# Mutating a minibinder against a bacterial PTS EIIB domain

The target was a bacterial PTS EIIB type-4 domain-containing protein, from a family that transfers phosphoryl groups during sugar uptake.

Target sequence: MSVALARIDDRMIHGQVTAGWGQQLRPDLILLANNAIAADAWQQRVYAASVPPEIGVEILSVAAAAVRLAKAEETGESVLLLTGSPGEMSELVRLGAPIDRVNVGGMHFSAGKSEMLPFVYVDRQDLIGLARLLDQGVDLMAQQVPGGREHPLDDEQLRAMGERL

Starting minibinder, 77 residues: MSKEEVVKELEEIKRYLEEAKKKLPPEEVALVLLEQIKRAFELVKDYPELADEVDDIWYDNLYEVVKAYHELKRREQ

The site on the target had two main parts. In one, a loop carrying R11, I13 and H14 led into a helix bearing G15, Q16 and A19. In the other, D40 preceded a helix displaying W42, Q43, V46, Y47, A49 and S50. The binder faced them with its helices 2 and 3.

All structures and effects described here came from a structure prediction model, and real binding may differ. Each mutant was built from and compared with the reference, meaning the best design up to that point, initially the starting sequence.

## 1. Y59E

Per the model, Y59E probably lowered affinity by a wide margin. In the reference, Y59 on binder helix 3 rested against target R11; with glutamate there, the binder could not be placed reliably. An acid near arginine might seem attractive, but an aromatic ring offers a broad face for arginine to lie on, and the result suggested that charge could not replace it. Y59 was kept.

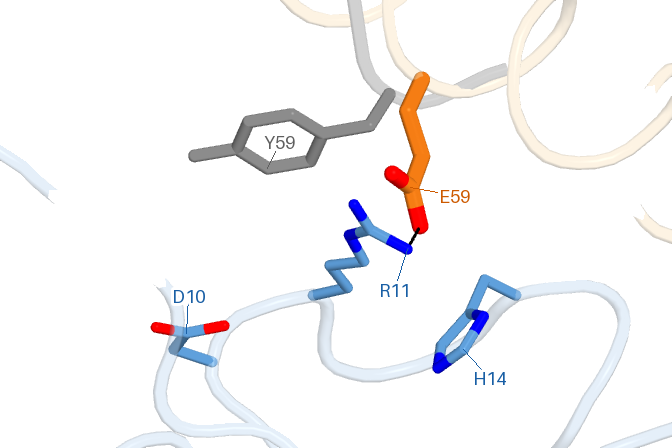
Y59E beside target D10, R11 and H14, with the old side chain in gray, the new one in orange and target residues in blue. Throughout, dashed lines are the polar contacts of just the one model drawn; the discussion ignores those that don't recur across predictions.

## 2. Y69S

When Y69S was introduced into the reference, predicted binding declined steeply. Y69, toward the end of binder helix 3, had lain against target W42, and the serine mutant had no dependable binding mode. Serine is small and polar, so it probably left bare part of the large tryptophan ring that tyrosine had covered. The reference stayed as it was.

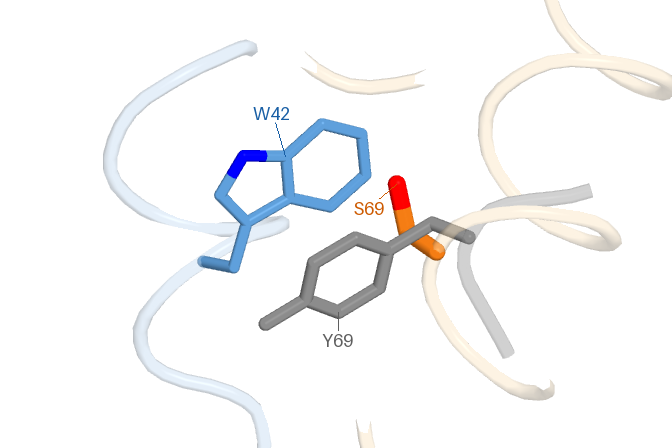
Y69S laid onto the reference pose, with target W42.

## 3. P26S

P26S was marked as probably a much worse binder. P26 on binder helix 2 only grazed target W42, yet without it the model could not settle on a complex. So light a contact did not explain the loss. Proline restricts the backbone and may have helped shape the start of this helix. The mutation was dropped.

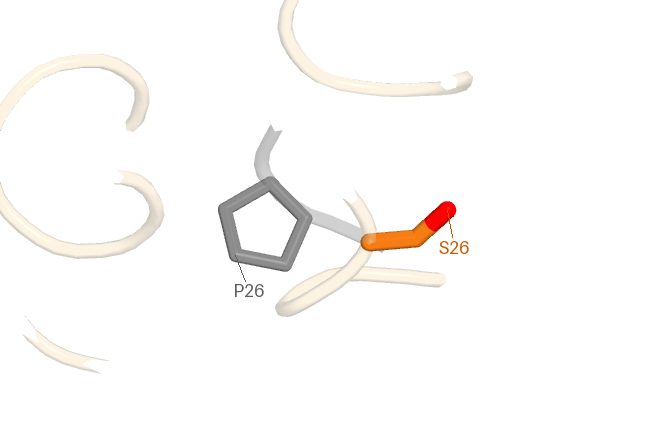
P26S laid onto the reference pose, with no target residue near enough to be drawn.

## 4. A30L

Once A30L was introduced, the design became a far weaker binder in the prediction. A30 on binder helix 2 sat against target W42, whereas the leucine mutant's position on the target was uncertain. A larger hydrophobic side chain helps only where there is room, and alanine's methyl group may already have filled the space. A30 stayed.

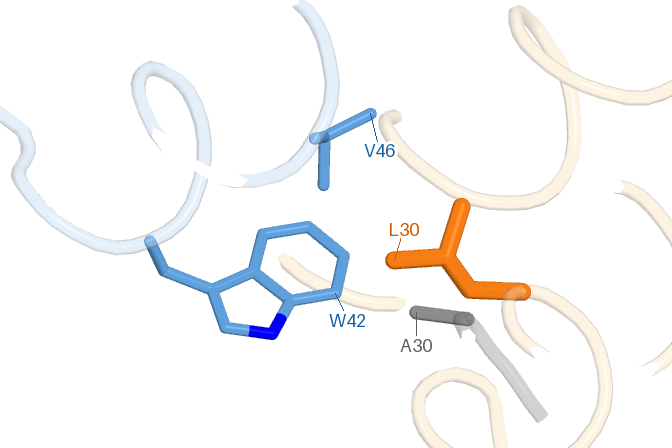
A30L with target W42 and V46.

## 5. F41Q

The model classed F41Q as strongly affinity-enhancing. F41 on binder helix 2 had pressed against target G15, which glutamine only brushed. Elsewhere, binder A51 gained contact with target Q16, and binder D55 stopped packing against G15.

Glycine has no side chain, so the surface there is largely backbone. A bulky, rigid ring may have fitted it poorly, while flexible, polar glutamine may have let the neighboring helix settle better. The F41Q mutant became the reference.

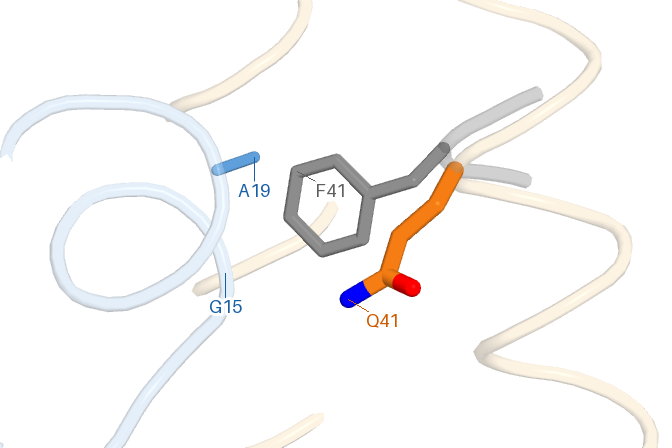
F41Q with target G15 and A19.

## 6. D55Y

According to the model, D55Y probably cut affinity sharply. D55 on binder helix 3 hydrogen-bonded to target H14 and the backbone of G15, and lay against H14 and Q16. No trustworthy complex emerged with tyrosine. A small carboxylate suits the exposed backbone NH groups at the start of a helix, and a large ring probably could not reproduce that fit. D55 was retained.

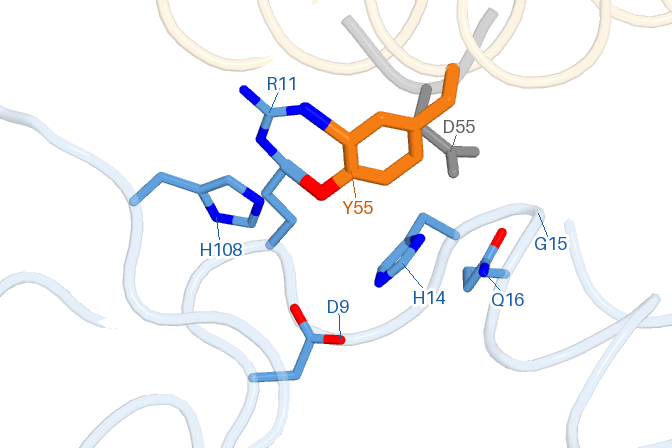
D55Y among target D9, R11, H14, G15, Q16 and H108.

## 7. W58E

With W58E placed in the reference, modelled binding fell markedly. W58 on binder helix 3 had bridged both parts of the site, hydrogen-bonding to the backbone of target I13 while nestling against H14, Y47 and S50. Glutamate kept only the H14 contact and added a hydrogen bond to the G15 backbone.

Binder D55 gained a salt bridge and a backbone hydrogen bond with target R11, while binder A51 lost target Q16. The new polar contacts apparently could not repay the loss of the buried ring, and the mutant was set aside.

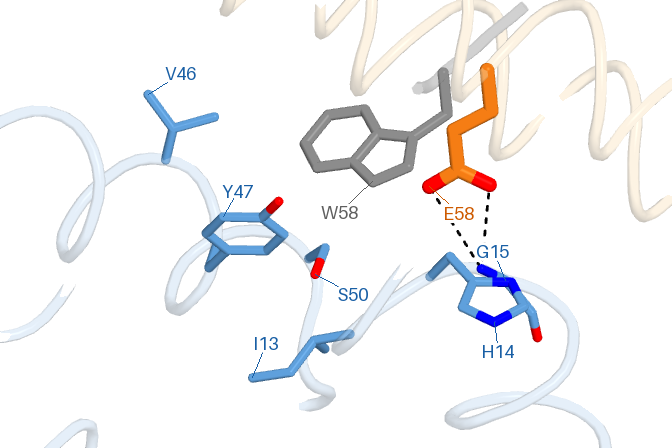
W58E with target I13, H14, G15, V46, Y47 and S50.

## 8. K38L

The prediction labelled K38L a much poorer binder. K38 on binder helix 2 had just reached target A49, and leucine made no lasting contact with the target. Binder A51 and D55 also both lost their packing against target Q16. These changes explained the size of the drop only weakly, although they hinted at an indirect effect on how the binder sat. K38 was kept.

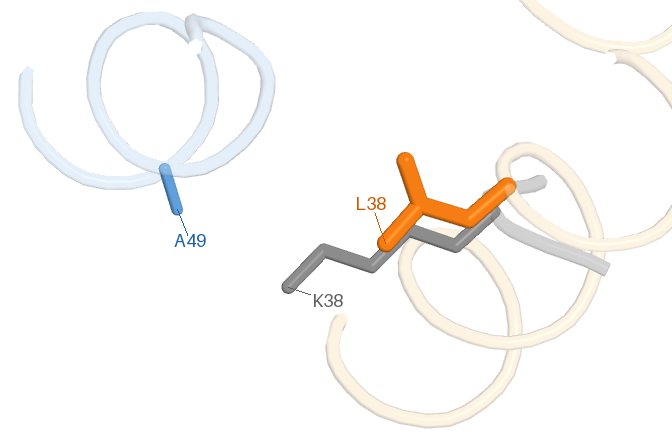
K38L with target A49.

## 9. D55R

Once D55R was made, the binder was expected to hold far more weakly. Aspartate had hydrogen-bonded to target H14 and the G15 backbone, but arginine left the model without a convincing arrangement of the two proteins. Its positive charge may have been unwelcome near target R11. Since neutral tyrosine also fared badly, the simpler inference was that this position needed a short hydrogen-bond acceptor. The reference was unchanged.

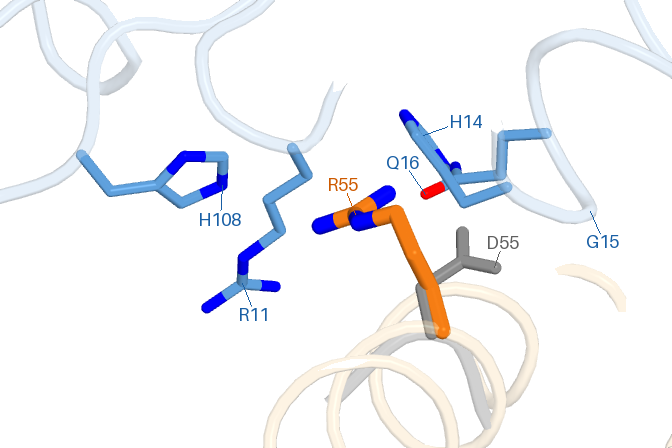
D55R laid onto the reference pose, with target R11, H14, G15, Q16 and H108.

## 10. L34Y

Per the model, L34Y probably reduced affinity greatly. L34 on binder helix 2 lay against target A49 and S50, and the tyrosine mutant could not be docked with confidence. Small target side chains let a partner helix approach closely, which may have left too little room for a longer, stiffer aromatic group. L34 remained.

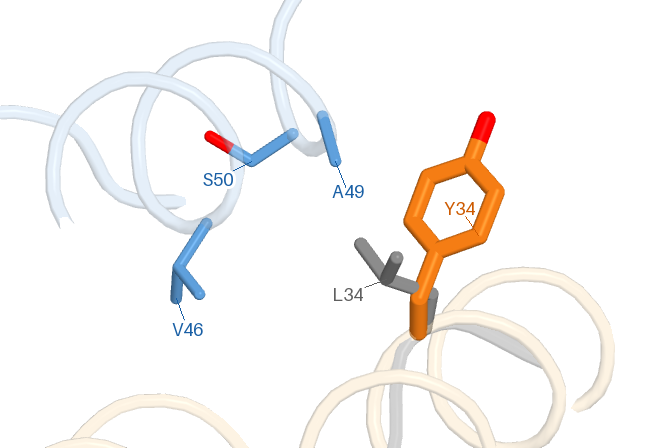
L34Y with target V46, A49 and S50.

## 11. A51M

The computed classification for A51M was affinity-enhancing. A51 on binder helix 3 had contacted only target Q16, whereas methionine reached both G15 and Q16. Binder D55 gave up its own packing against Q16. Methionine is long, unbranched and flexible, so it probably covered more of this surface without forcing the chains apart. A51M joined F41Q in the reference.

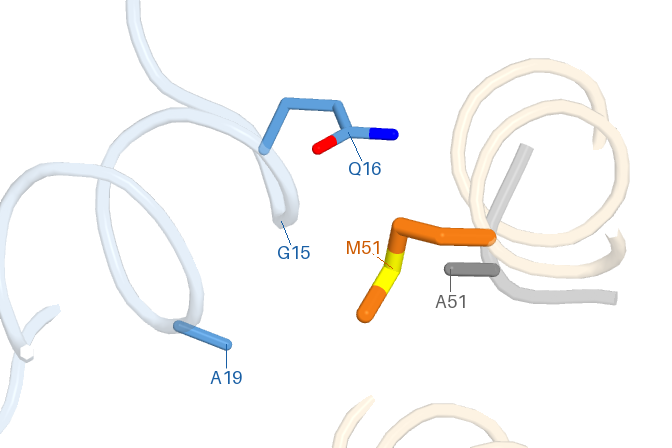
A51M with target G15, Q16 and A19.

## 12. W58L

When W58L entered the reference, predicted binding dropped heavily. Tryptophan had engaged target I13, H14, Y47 and S50; leucine held no consistent contact, and the binder shifted.

In the new position, binder Q41 met target P52, binder M51 met target A19, and binder D52 hydrogen-bonded to target Q16. However, binder D56 and Y59 both lost target R11, and binder L62 lost target Y47. This suggested that W58 also helped keep its neighbors aligned with the site. The mutation was not carried forward.

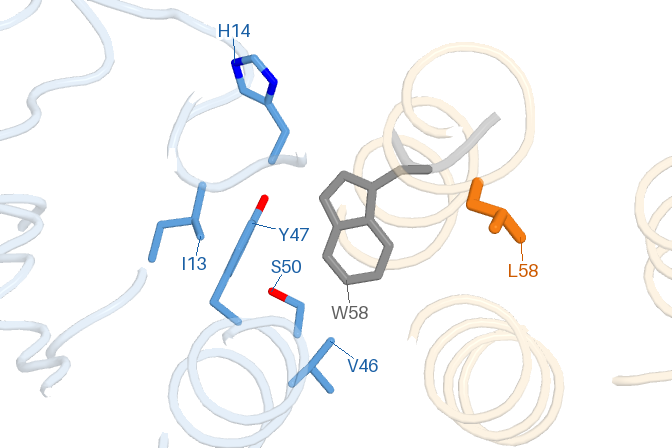
W58L with target I13, H14, V46, Y47 and S50.

## 13. W58F

W58F was annotated as a far worse predicted binder, and the mutant had no well-defined placement on the target. Phenylalanine is aromatic, but it is smaller than tryptophan and lacks the ring NH that can bond to the backbone of target I13. Together, the three substitutions implied that size and hydrogen bonding might both matter, though none separated the two. W58 stayed.

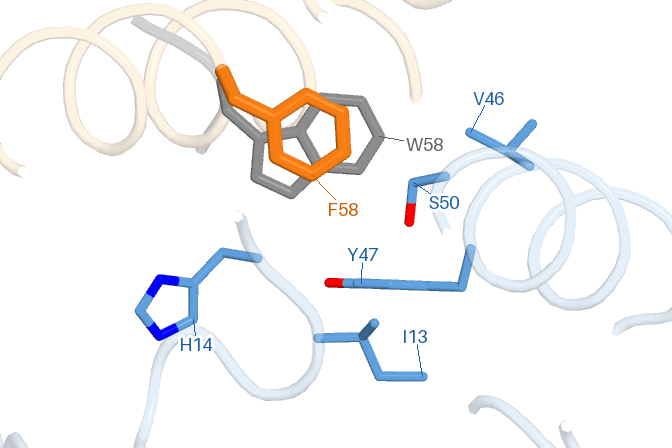
W58F with target I13, H14, V46, Y47 and S50.

## 14. D56F

With D56F in place, the design became a weaker binder in the model. D56 on binder helix 3 had formed a salt bridge with target R11. Phenylalanine still leaned on R11, and binder D55 regained packing against target G15, but the charge pairing was gone. The remaining contact may explain why this loss was milder than the earlier ones. D56 was retained.

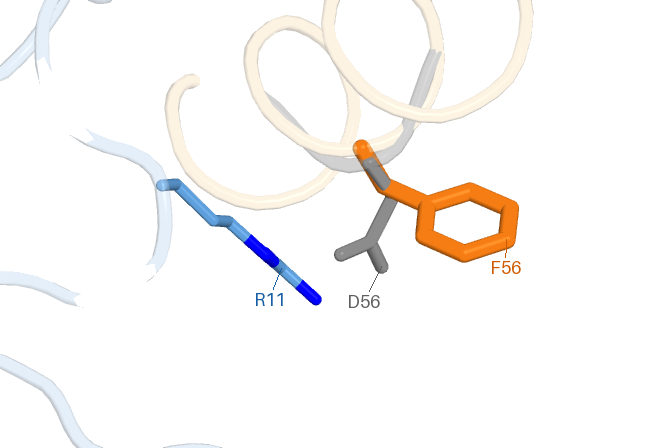
D56F with target R11.

## 15. Y63Q

The model classed Y63Q as affinity-enhancing. Y63 on binder helix 3 had no persistent contact with the target, and glutamine made only glancing contact with target Y47. That alone did little to explain the gain; a slimmer polar side chain may simply have suited the interface edge better. Y63Q was carried forward.

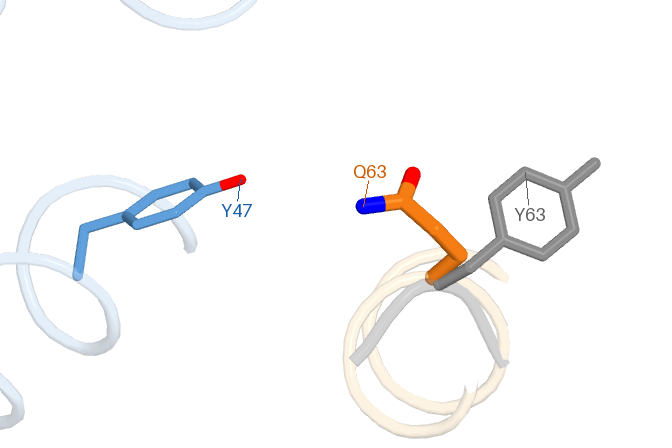
Y63Q with target Y47.

## The final design

The best design combined F41Q, A51M and Y63Q. It was predicted to bind far better than the starting sequence, and its interface was modelled with confidence.

Final sequence: MSKEEVVKELEEIKRYLEEAKKKLPPEEVALVLLEQIKRAQELVKDYPELMDEVDDIWYDNLQEVVKAYHELKRREQ

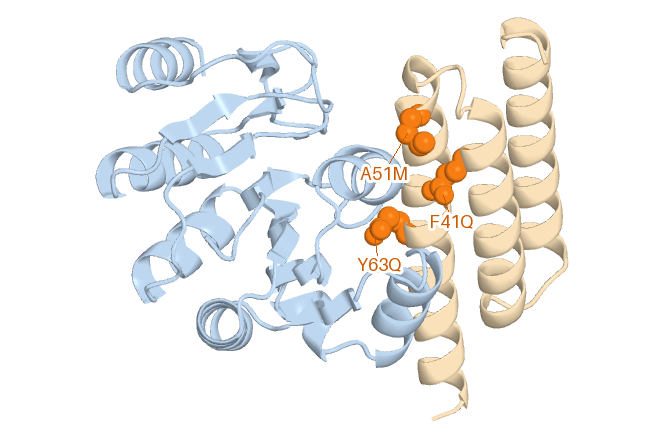
The whole final complex, with the target in pale blue, the binder in pale orange and the side chains that differ from the start as orange spheres.

## What this target wants from a binder

At the center, the predictions favored tryptophan at binder position 58, bonding to the target I13 backbone and spanning H14, Y47 and S50. Beside it they favored aspartate at 55, bonding to target H14 and the backbone of G15 and Q16. Target R11 was best served by an acid at binder position 56 together with an aromatic ring at 59.

Along the target helix bearing W42, the model preferred small alanine at binder position 30 and large tyrosine at 69 against that tryptophan, with leucine at 34 over target V46, A49 and S50. Binder E27, L62, V65, V66 and H70 also contacted this part of the site but were not varied. Around the edge, it favored flexible binder side chains, with glutamine at 41 and 63, methionine at 51 and lysine at 38, as well as keeping proline at 26.

The predictions argued against added bulk at binder positions 30, 34 and 55, the starting aromatic rings at 41 and 63, smaller replacements at 58, 59 and 69, and loss of the charge at 56.